The starting design is a helical minibinder of 79 residues, set against a thioredoxin family protein from Bacillaceae.

Target: MSIHNIHTTSDLNEFVEKHHVALVYLSKENCSVCHALWPKVEEQLIHYPFISTAYVHLDDAEAVPSQYEVFTVPTILIFVKGREWYRASRFIRMEELQRQFEQLKKA

Starting design: MKLSKDDRELIELFTIYVNNGGDVSEELHEKLKAKIDKKGSSAYDLIMAYVRDDVEKGEAKESDIDRVAENYRKFMASQ

This is the structural model for those sequences.
């Protein structure tokens, strides 16, 4: 599995449009919660190779928060065929996220 | 909501604790304990004010209020 590292709004827009099932992980460098959560998300995604995954570095992507209505980190967005299917911010439990991944098998 | 550096660190460590359902390293557990002990009796009020503010802003779910309170009780019982 490869993780797409995204540093611009243009690249994120292209990623979401290009991939059938897209998971977007929004993070900042100075976000300890983001860095603690990411390894667990990444490990789960190994079991769902059909999910294309982007790690967005918001420090570099100033227009993303307003365009995607993201006000805090960590935030996970999931898009199916370019349309938002799921979002969660701040308090993200792996059990809840895994249930979403299972539902996405039918997308 | 505006937080001091110490209060921000306490909130961050506790959020990690909540997100892992209390299954965290001994190092994180001891860091969180130290922050809560330093903050004292106002630690719970700080944590709950933070999560309620997040919910009001649409940045957390209403159900997160009860989950955060439950995890605080779990943490305090683990000491």
């Amino acid at each position: 599995m490869s993780i797409h590292n995204i540093h611009t709004t243009s690249d994120l827009n292209e990623f979401v449009e290009k991939h059938h099932v897209a998971l977007v992980y929004l993070s900042k460098e100075n976000c300890s919660v983001c860095h603690a959560l990411w390894p667990k998300v990444e490990e789960q995604l190994i079991h769902y190779p059909f999910i294309s995954t982007a790690y967005v570095h918001l420090d570099d992507a100033e227009a993303v928060p307003s365009q995607y209505e993201v006000f805090t980190v960590p935030t996970i967005l999931i898009f199916v065929k370019g349309r938002e299917w799921y979002r969660a911010s701040r308090f993200i439990r792996m059990e809840e996220l895994q249930r979403q991944f299972e539902q996405l098998k039918k997308a | 909501m505006k937080l001091s550096k110490d209060d921000r660190e306490l909130i961050e460590l506790f959020t990690i604790y909540v997100n892992n359902g209390g299954d965290v390293s001994e190092e994180l557990h001891e860091k969180l304990k130290a922050k809560i002990d330093k903050k004292g009796s106002s630690a719970y009020d700080l944590i709950m004010a933070y999560v309620r503010d997040d919910v009001e802003k649409g940045e957390a779910k209403e159900s997160d209020i009860d989950r955060v309170a439950e995890n605080y009780r779990k943490f305090m019982a683990s000491q």

The binder's first helix lies along the target's S32, V33, A36 and K40. The binder's T15, N19, V51, A60, D64 and V68 surround the target's F91, a loop residue flanked by the target's R90 and R93. All structures here are models, and the effects on binding are estimates that no experiment has tested. Each design mutates the current lead, at first the starting design, and is compared with it.

Quick check on I16E: gain, loss, or wash?

Prediction: Loss. I16, in helix 1, rests against the target's V33 and A36. Glutamate brings a charge to this nonpolar patch, probably a poor match, and the variant has no reliable placement on the target.

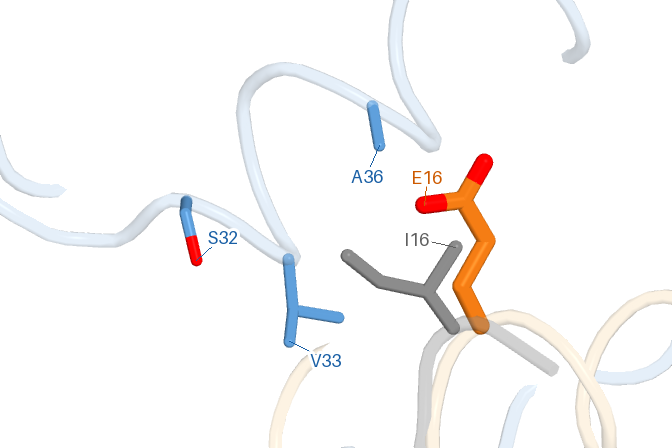
I16E near the target's S32, V33 and A36, with the old side chain gray, the new one orange and target residues blue. The close-ups each come from a single predicted structure, whose polar contacts are dashed; a bond that most other predictions lack is treated as absent in the text.

How does T15N with I16A fare against the current lead?

Prediction: Far worse. T15 touches the target's V33 and F91, while I16 covers the target's V33 and A36. The binding mode becomes uncertain, perhaps because the pair removes nonpolar surface from helix 1, though neither mutation can be blamed alone.

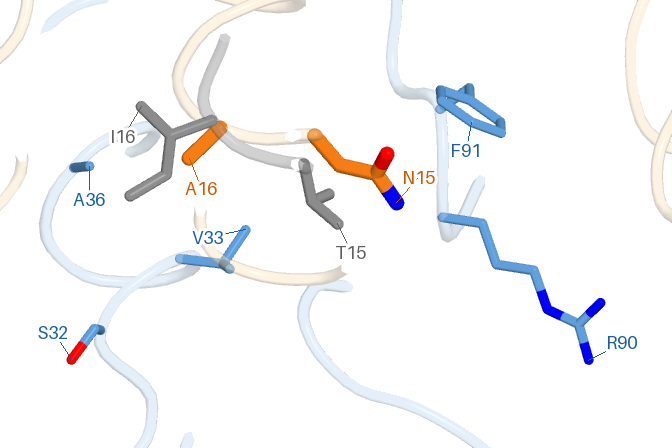
T15N and I16A with the target's V33, A36 and F91.

Is I16L with D54E an upgrade?

Prediction: No, a large downgrade. Leucine changes the branching beside the target's V33 and A36, and glutamate lengthens the helix 3 side chain that forms a salt bridge with the target's R90. Both preserve the chemistry, yet no dependable complex emerges. Shape may matter at either site.

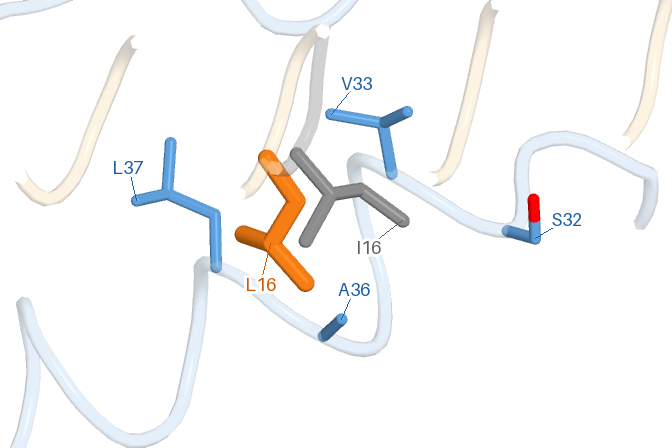
I16L beside the target's V33, A36 and L37.

Is V18W a gain, a loss, or a wash?

Prediction: A loss. V18, in helix 1, only grazes the target's F91 and R93. With tryptophan the docking is uncertain, suggesting that this edge has little room for a large ring.

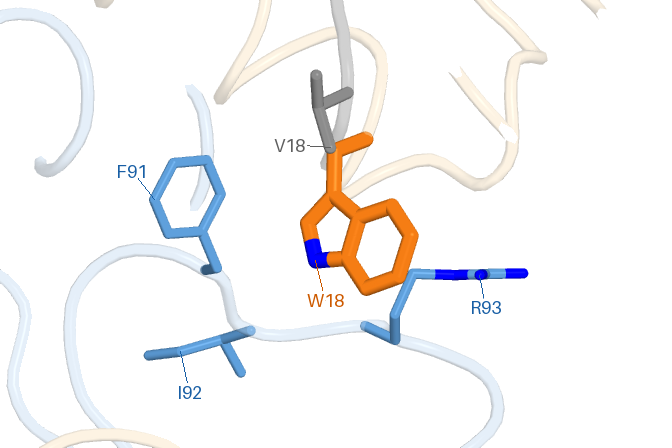
V18W near the target's F91, I92 and R93.

How does D64R compare?

Prediction: It fares much worse. D64, in helix 4, lies against the target's F91. The arginine variant finds no convincing position, possibly because a long, positive side chain sits badly near the target's own arginines.

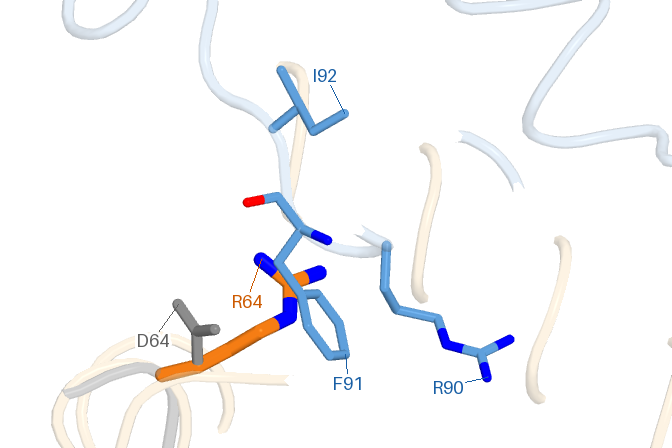
D64R, overlaid on the earlier design's pose, with the target's R90, F91 and I92.

Does N19Y count as an upgrade?

Prediction: No, a downgrade. From helix 1, N19 hydrogen-bonds to the backbone of the target's R90 and I92 and touches the target's F91 and I92. Tyrosine may be too bulky here, and it leaves the binder's placement unresolved.

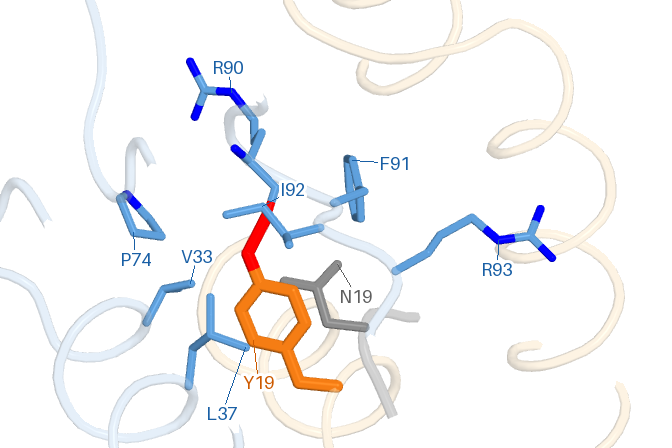
N19Y among the target's V33, L37, F91 and I92.

What about D54N: gain, loss, or wash?

Prediction: Gain, and D54N is carried forward. The neutral amide gives up the salt bridge to the target's R90 and only brushes that residue and the target's F91. Meanwhile the binder's Y50 gains contact with that phenylalanine. The salt bridge seems dispensable, though the contacts do not fully explain the improvement.

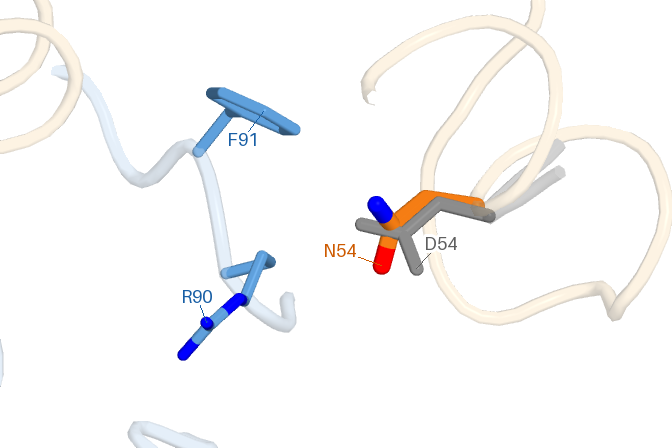
D54N beside the target's R90 and F91.

How does E59Y with R67Y fare?

Prediction: Far better, and both mutations join the current lead. E59, in a loop, touches the target's T72, whereas Y59 also reaches the target's F71. In helix 4, Y67 keeps contact with the target's R93 without the like-charge pairing of R67. The binder's Y50 and N54 also settle against the target's R90, although the binder's K61 now brings positive charge near the target's R93 and N19 loses its packing with the target's I92. Aromatic contact and reduced repulsion may both help, but their shares cannot be separated.

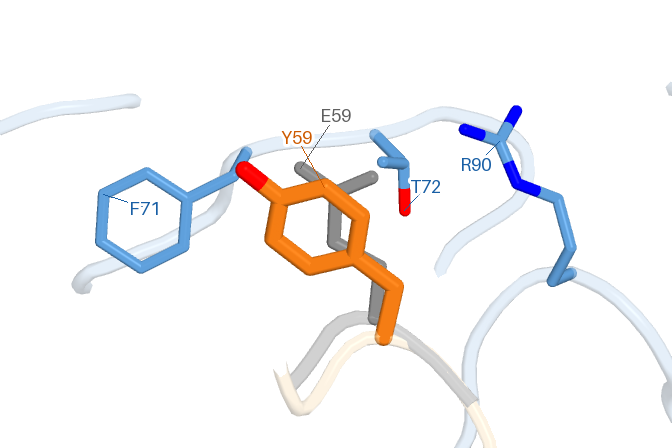
E59Y with the target's F71, T72 and R90.

Is E12I with Y50I an upgrade?

Prediction: No, a steep downgrade. Position 12, in helix 1, skims the target's S32 and V33 with either side chain. Y50, in helix 3, hydrogen-bonds to the target's R90 and lies against both it and the target's F91, whereas I50 scarcely reaches the arginine. Losing the tyrosine is a plausible cause, though it is not tested alone.

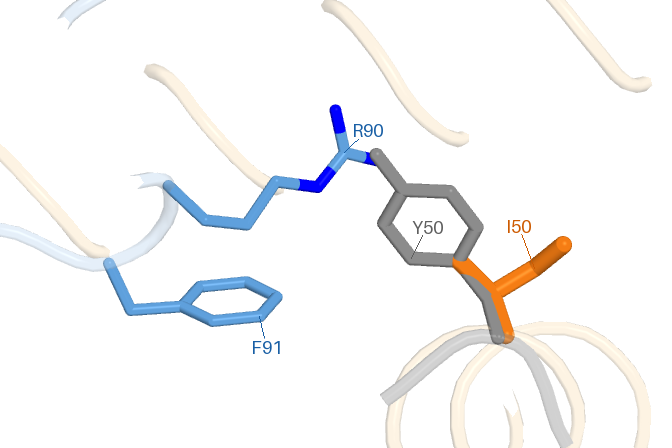
Y50I near the target's R90 and F91.

Quick check on T15V with N19Y: gain, loss, or wash?

Prediction: Loss. V15 keeps the target's V33 but lets go of the target's F91. Y19 reaches the target's V33 and L37 and retains the hydrogen bond to the target's R90 backbone, but not the one to the target's I92. The binder's D23 and Y50 also lose contacts. As before, the bulky ring may disturb the fit, and valine's part is unclear.

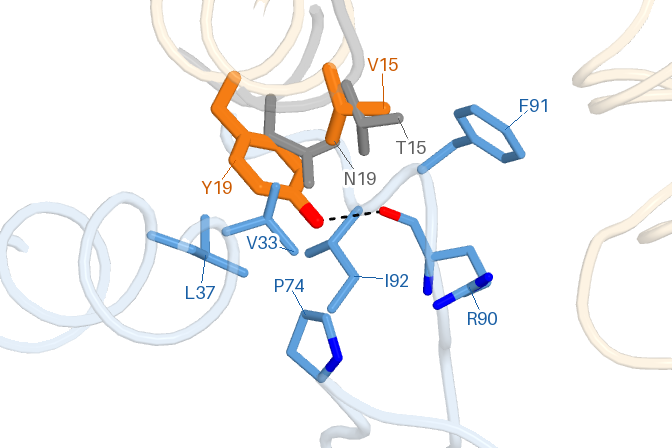
T15V and N19Y with the target's V33, L37, R90 and F91.

How does E12Q with Y67K compare with the current lead?

Prediction: It fares far worse, with no trustworthy binding mode. E12 has only glancing contact with the target's S32 and V33, while Y67 rests against the target's R93. Lysine restores a positive charge there and may be repelled, but E12Q could also contribute.

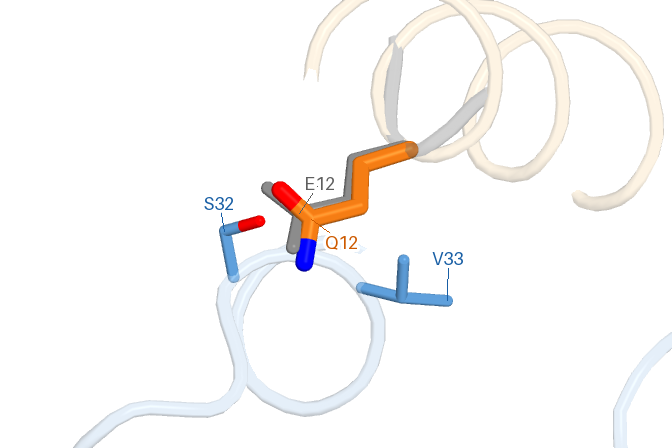
E12Q, overlaid on the earlier design's pose, near the target's S32 and V33.

Would N19M be an upgrade?

Prediction: No, a major downgrade. Methionine touches the target's V33, L37, F91 and I92, and its backbone bonds to the target's M94. However, the asparagine's hydrogen bonds disappear, T15 leaves the target's V33, and the binder's S63 loses its bond to the target's R93. A longer side chain apparently unsettles its neighbors despite its added contacts.

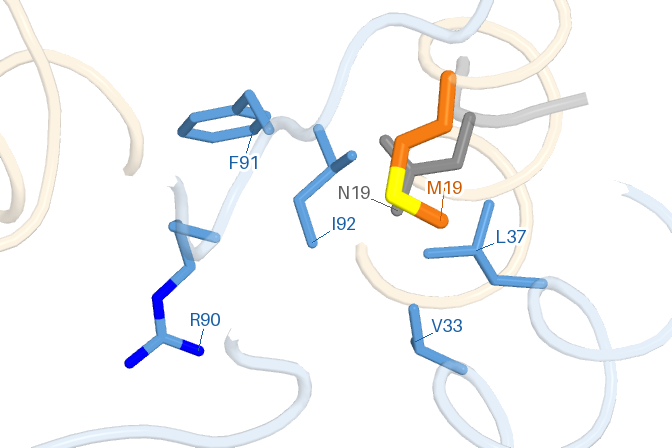
N19M among the target's V33, L37, F91 and I92.

Is N20L a gain, a loss, or a wash?

Prediction: A gain, and the current lead takes on N20L. N20, in helix 1, touches the target's K40. Leucine keeps that contact and adds the target's L37, probably because it suits both that nonpolar residue and the lysine's hydrocarbon stem.

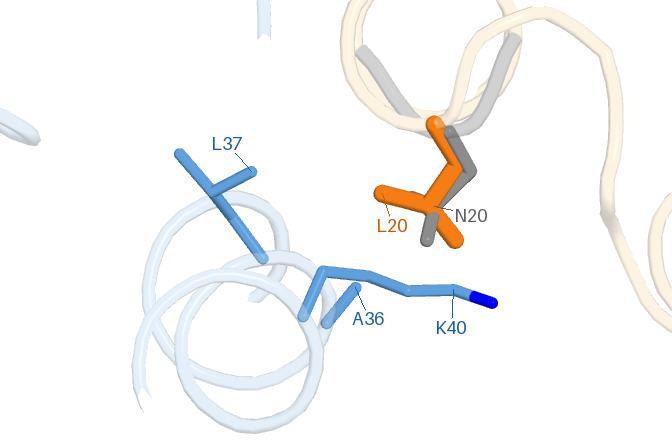
N20L beside the target's A36, L37 and K40.

Briefly, how does Y59F fare?

Prediction: About equally, so Y59 stays. Phenylalanine meets the target's F71 and T72 just as tyrosine does, which suggests that the hydroxyl adds little.

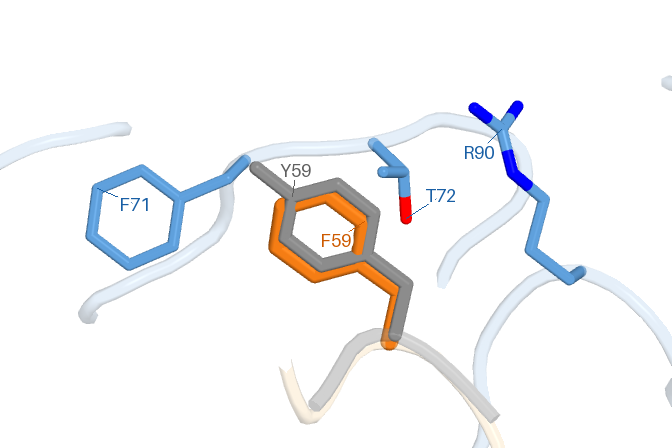
Y59F with the target's F71, T72 and R90.

Is D23A an upgrade?

Prediction: No, more of a sidegrade, and D23 stays. This loop aspartate forms a salt bridge with the target's K40, while alanine makes no lasting contact. The bridge seems to contribute little, perhaps because water competes for it.

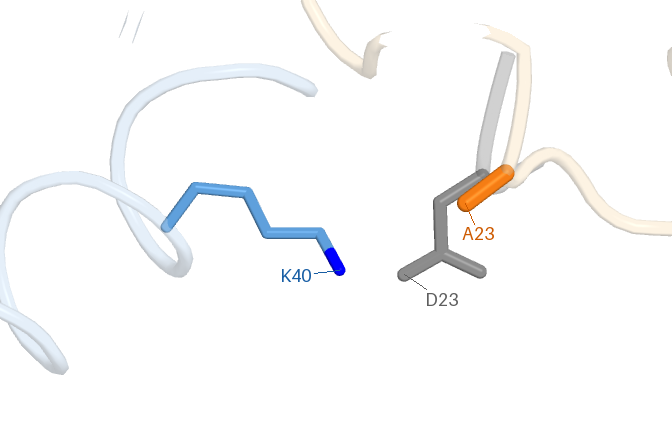
D23A near the target's K40.

And A60D: gain, loss, or wash?

Prediction: A heavy loss. A60, in a loop, sits against the target's F91. Aspartate probably crowds that ring with a charge that is costly to bury, and the binder no longer docks convincingly.

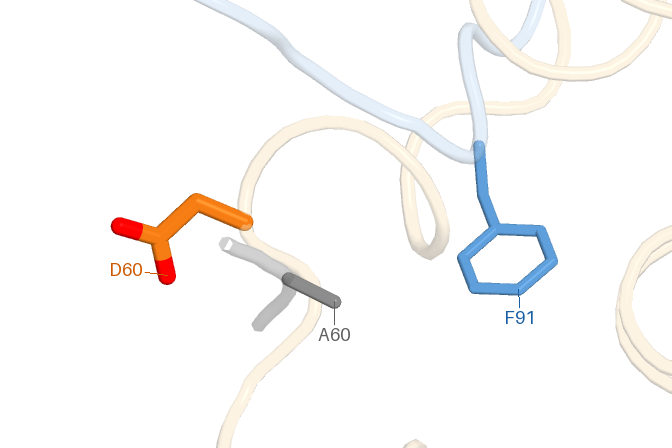
A60D, overlaid on the earlier design's pose, beside the target's F91.

How does N19G measure up against the current lead?

Prediction: About equally, and N19 is kept. Glycine gives up the asparagine's contacts and forms a backbone hydrogen bond with the target's M94. E12 gains contact with the target's V33, while D23 and S63 lose their bonds to the target. The asparagine's hydrogen bonds thus appear replaceable, and bulk better explains the tyrosine and methionine results.

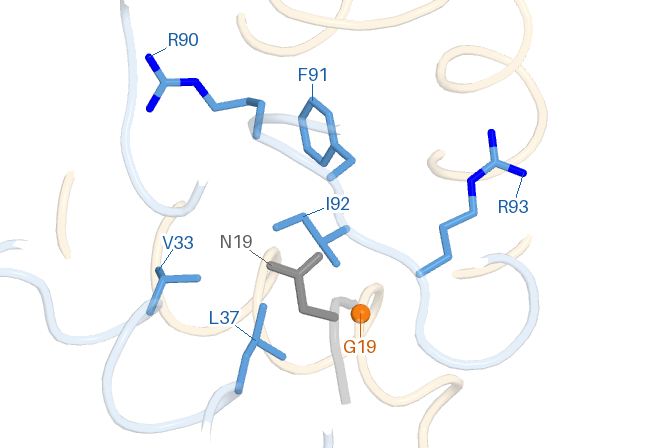
N19G with the target's R90, F91 and I92.

Is Y59H an upgrade?

Prediction: No, a sidegrade, so Y59 remains. Histidine still lies against the target's F71 and T72, although the binder's N54 loses its hydrogen bond and packing with the target's R90. Each ring tried here seems to serve similarly.

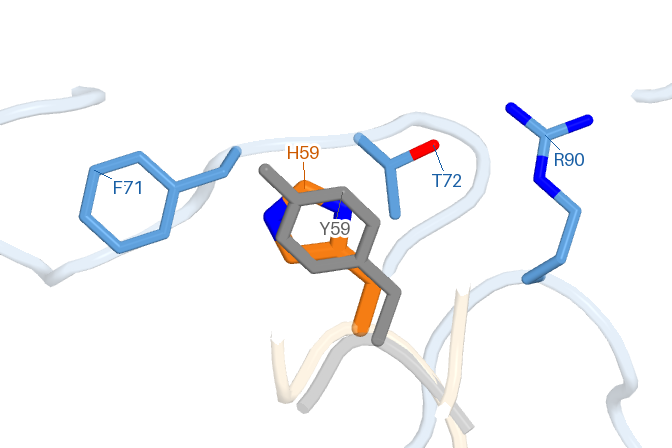
Y59H with the target's F71, T72 and R90.

The best design overall carries N20L, D54N, E59Y and R67Y. It is predicted to bind far better than the start, and its interface is modeled with confidence.

Final design: MKLSKDDRELIELFTIYVNLGGDVSEELHEKLKAKIDKKGSSAYDLIMAYVRDNVEKGYAKESDIDYVAENYRKFMASQ

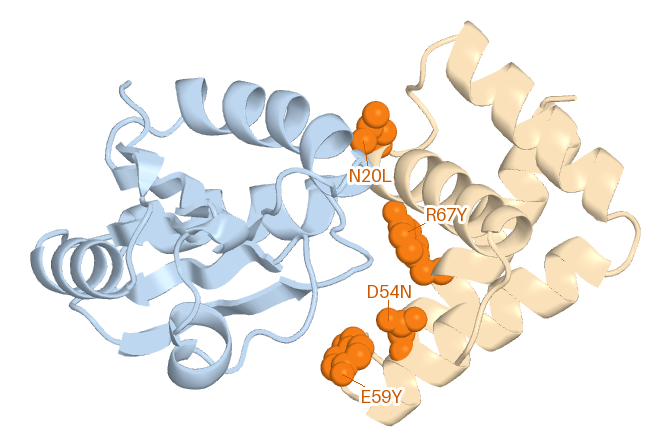
The final complex, with the target pale blue, the binder pale orange and side chains that differ from the start as orange spheres.

The predictions favor a close fit around the target's F91, supplied by the binder's T15, Y50, V51, A60, D64 and V68. Along the target's helix, they favor nonpolar side chains: I16 against the target's V33 and A36, and L20 against the target's L37 and K40. Binder position 19 does best with asparagine or glycine, and position 54 prefers a neutral amide to aspartate beside the target's R90.

Aromatic rings at binder positions 59, against the target's F71 and T72, and 67, against the target's R93, are favored as a pair, with tyrosine, phenylalanine and histidine about equal at 59. The salt bridge from the binder's D23 appears optional. The models disfavor bulk at binder positions 18 and 19, acidic residues at 16 and 60, and arginine at 64. Less certainly, since the evidence comes from paired mutations, they argue against losing Y50 or placing positive charge at 67.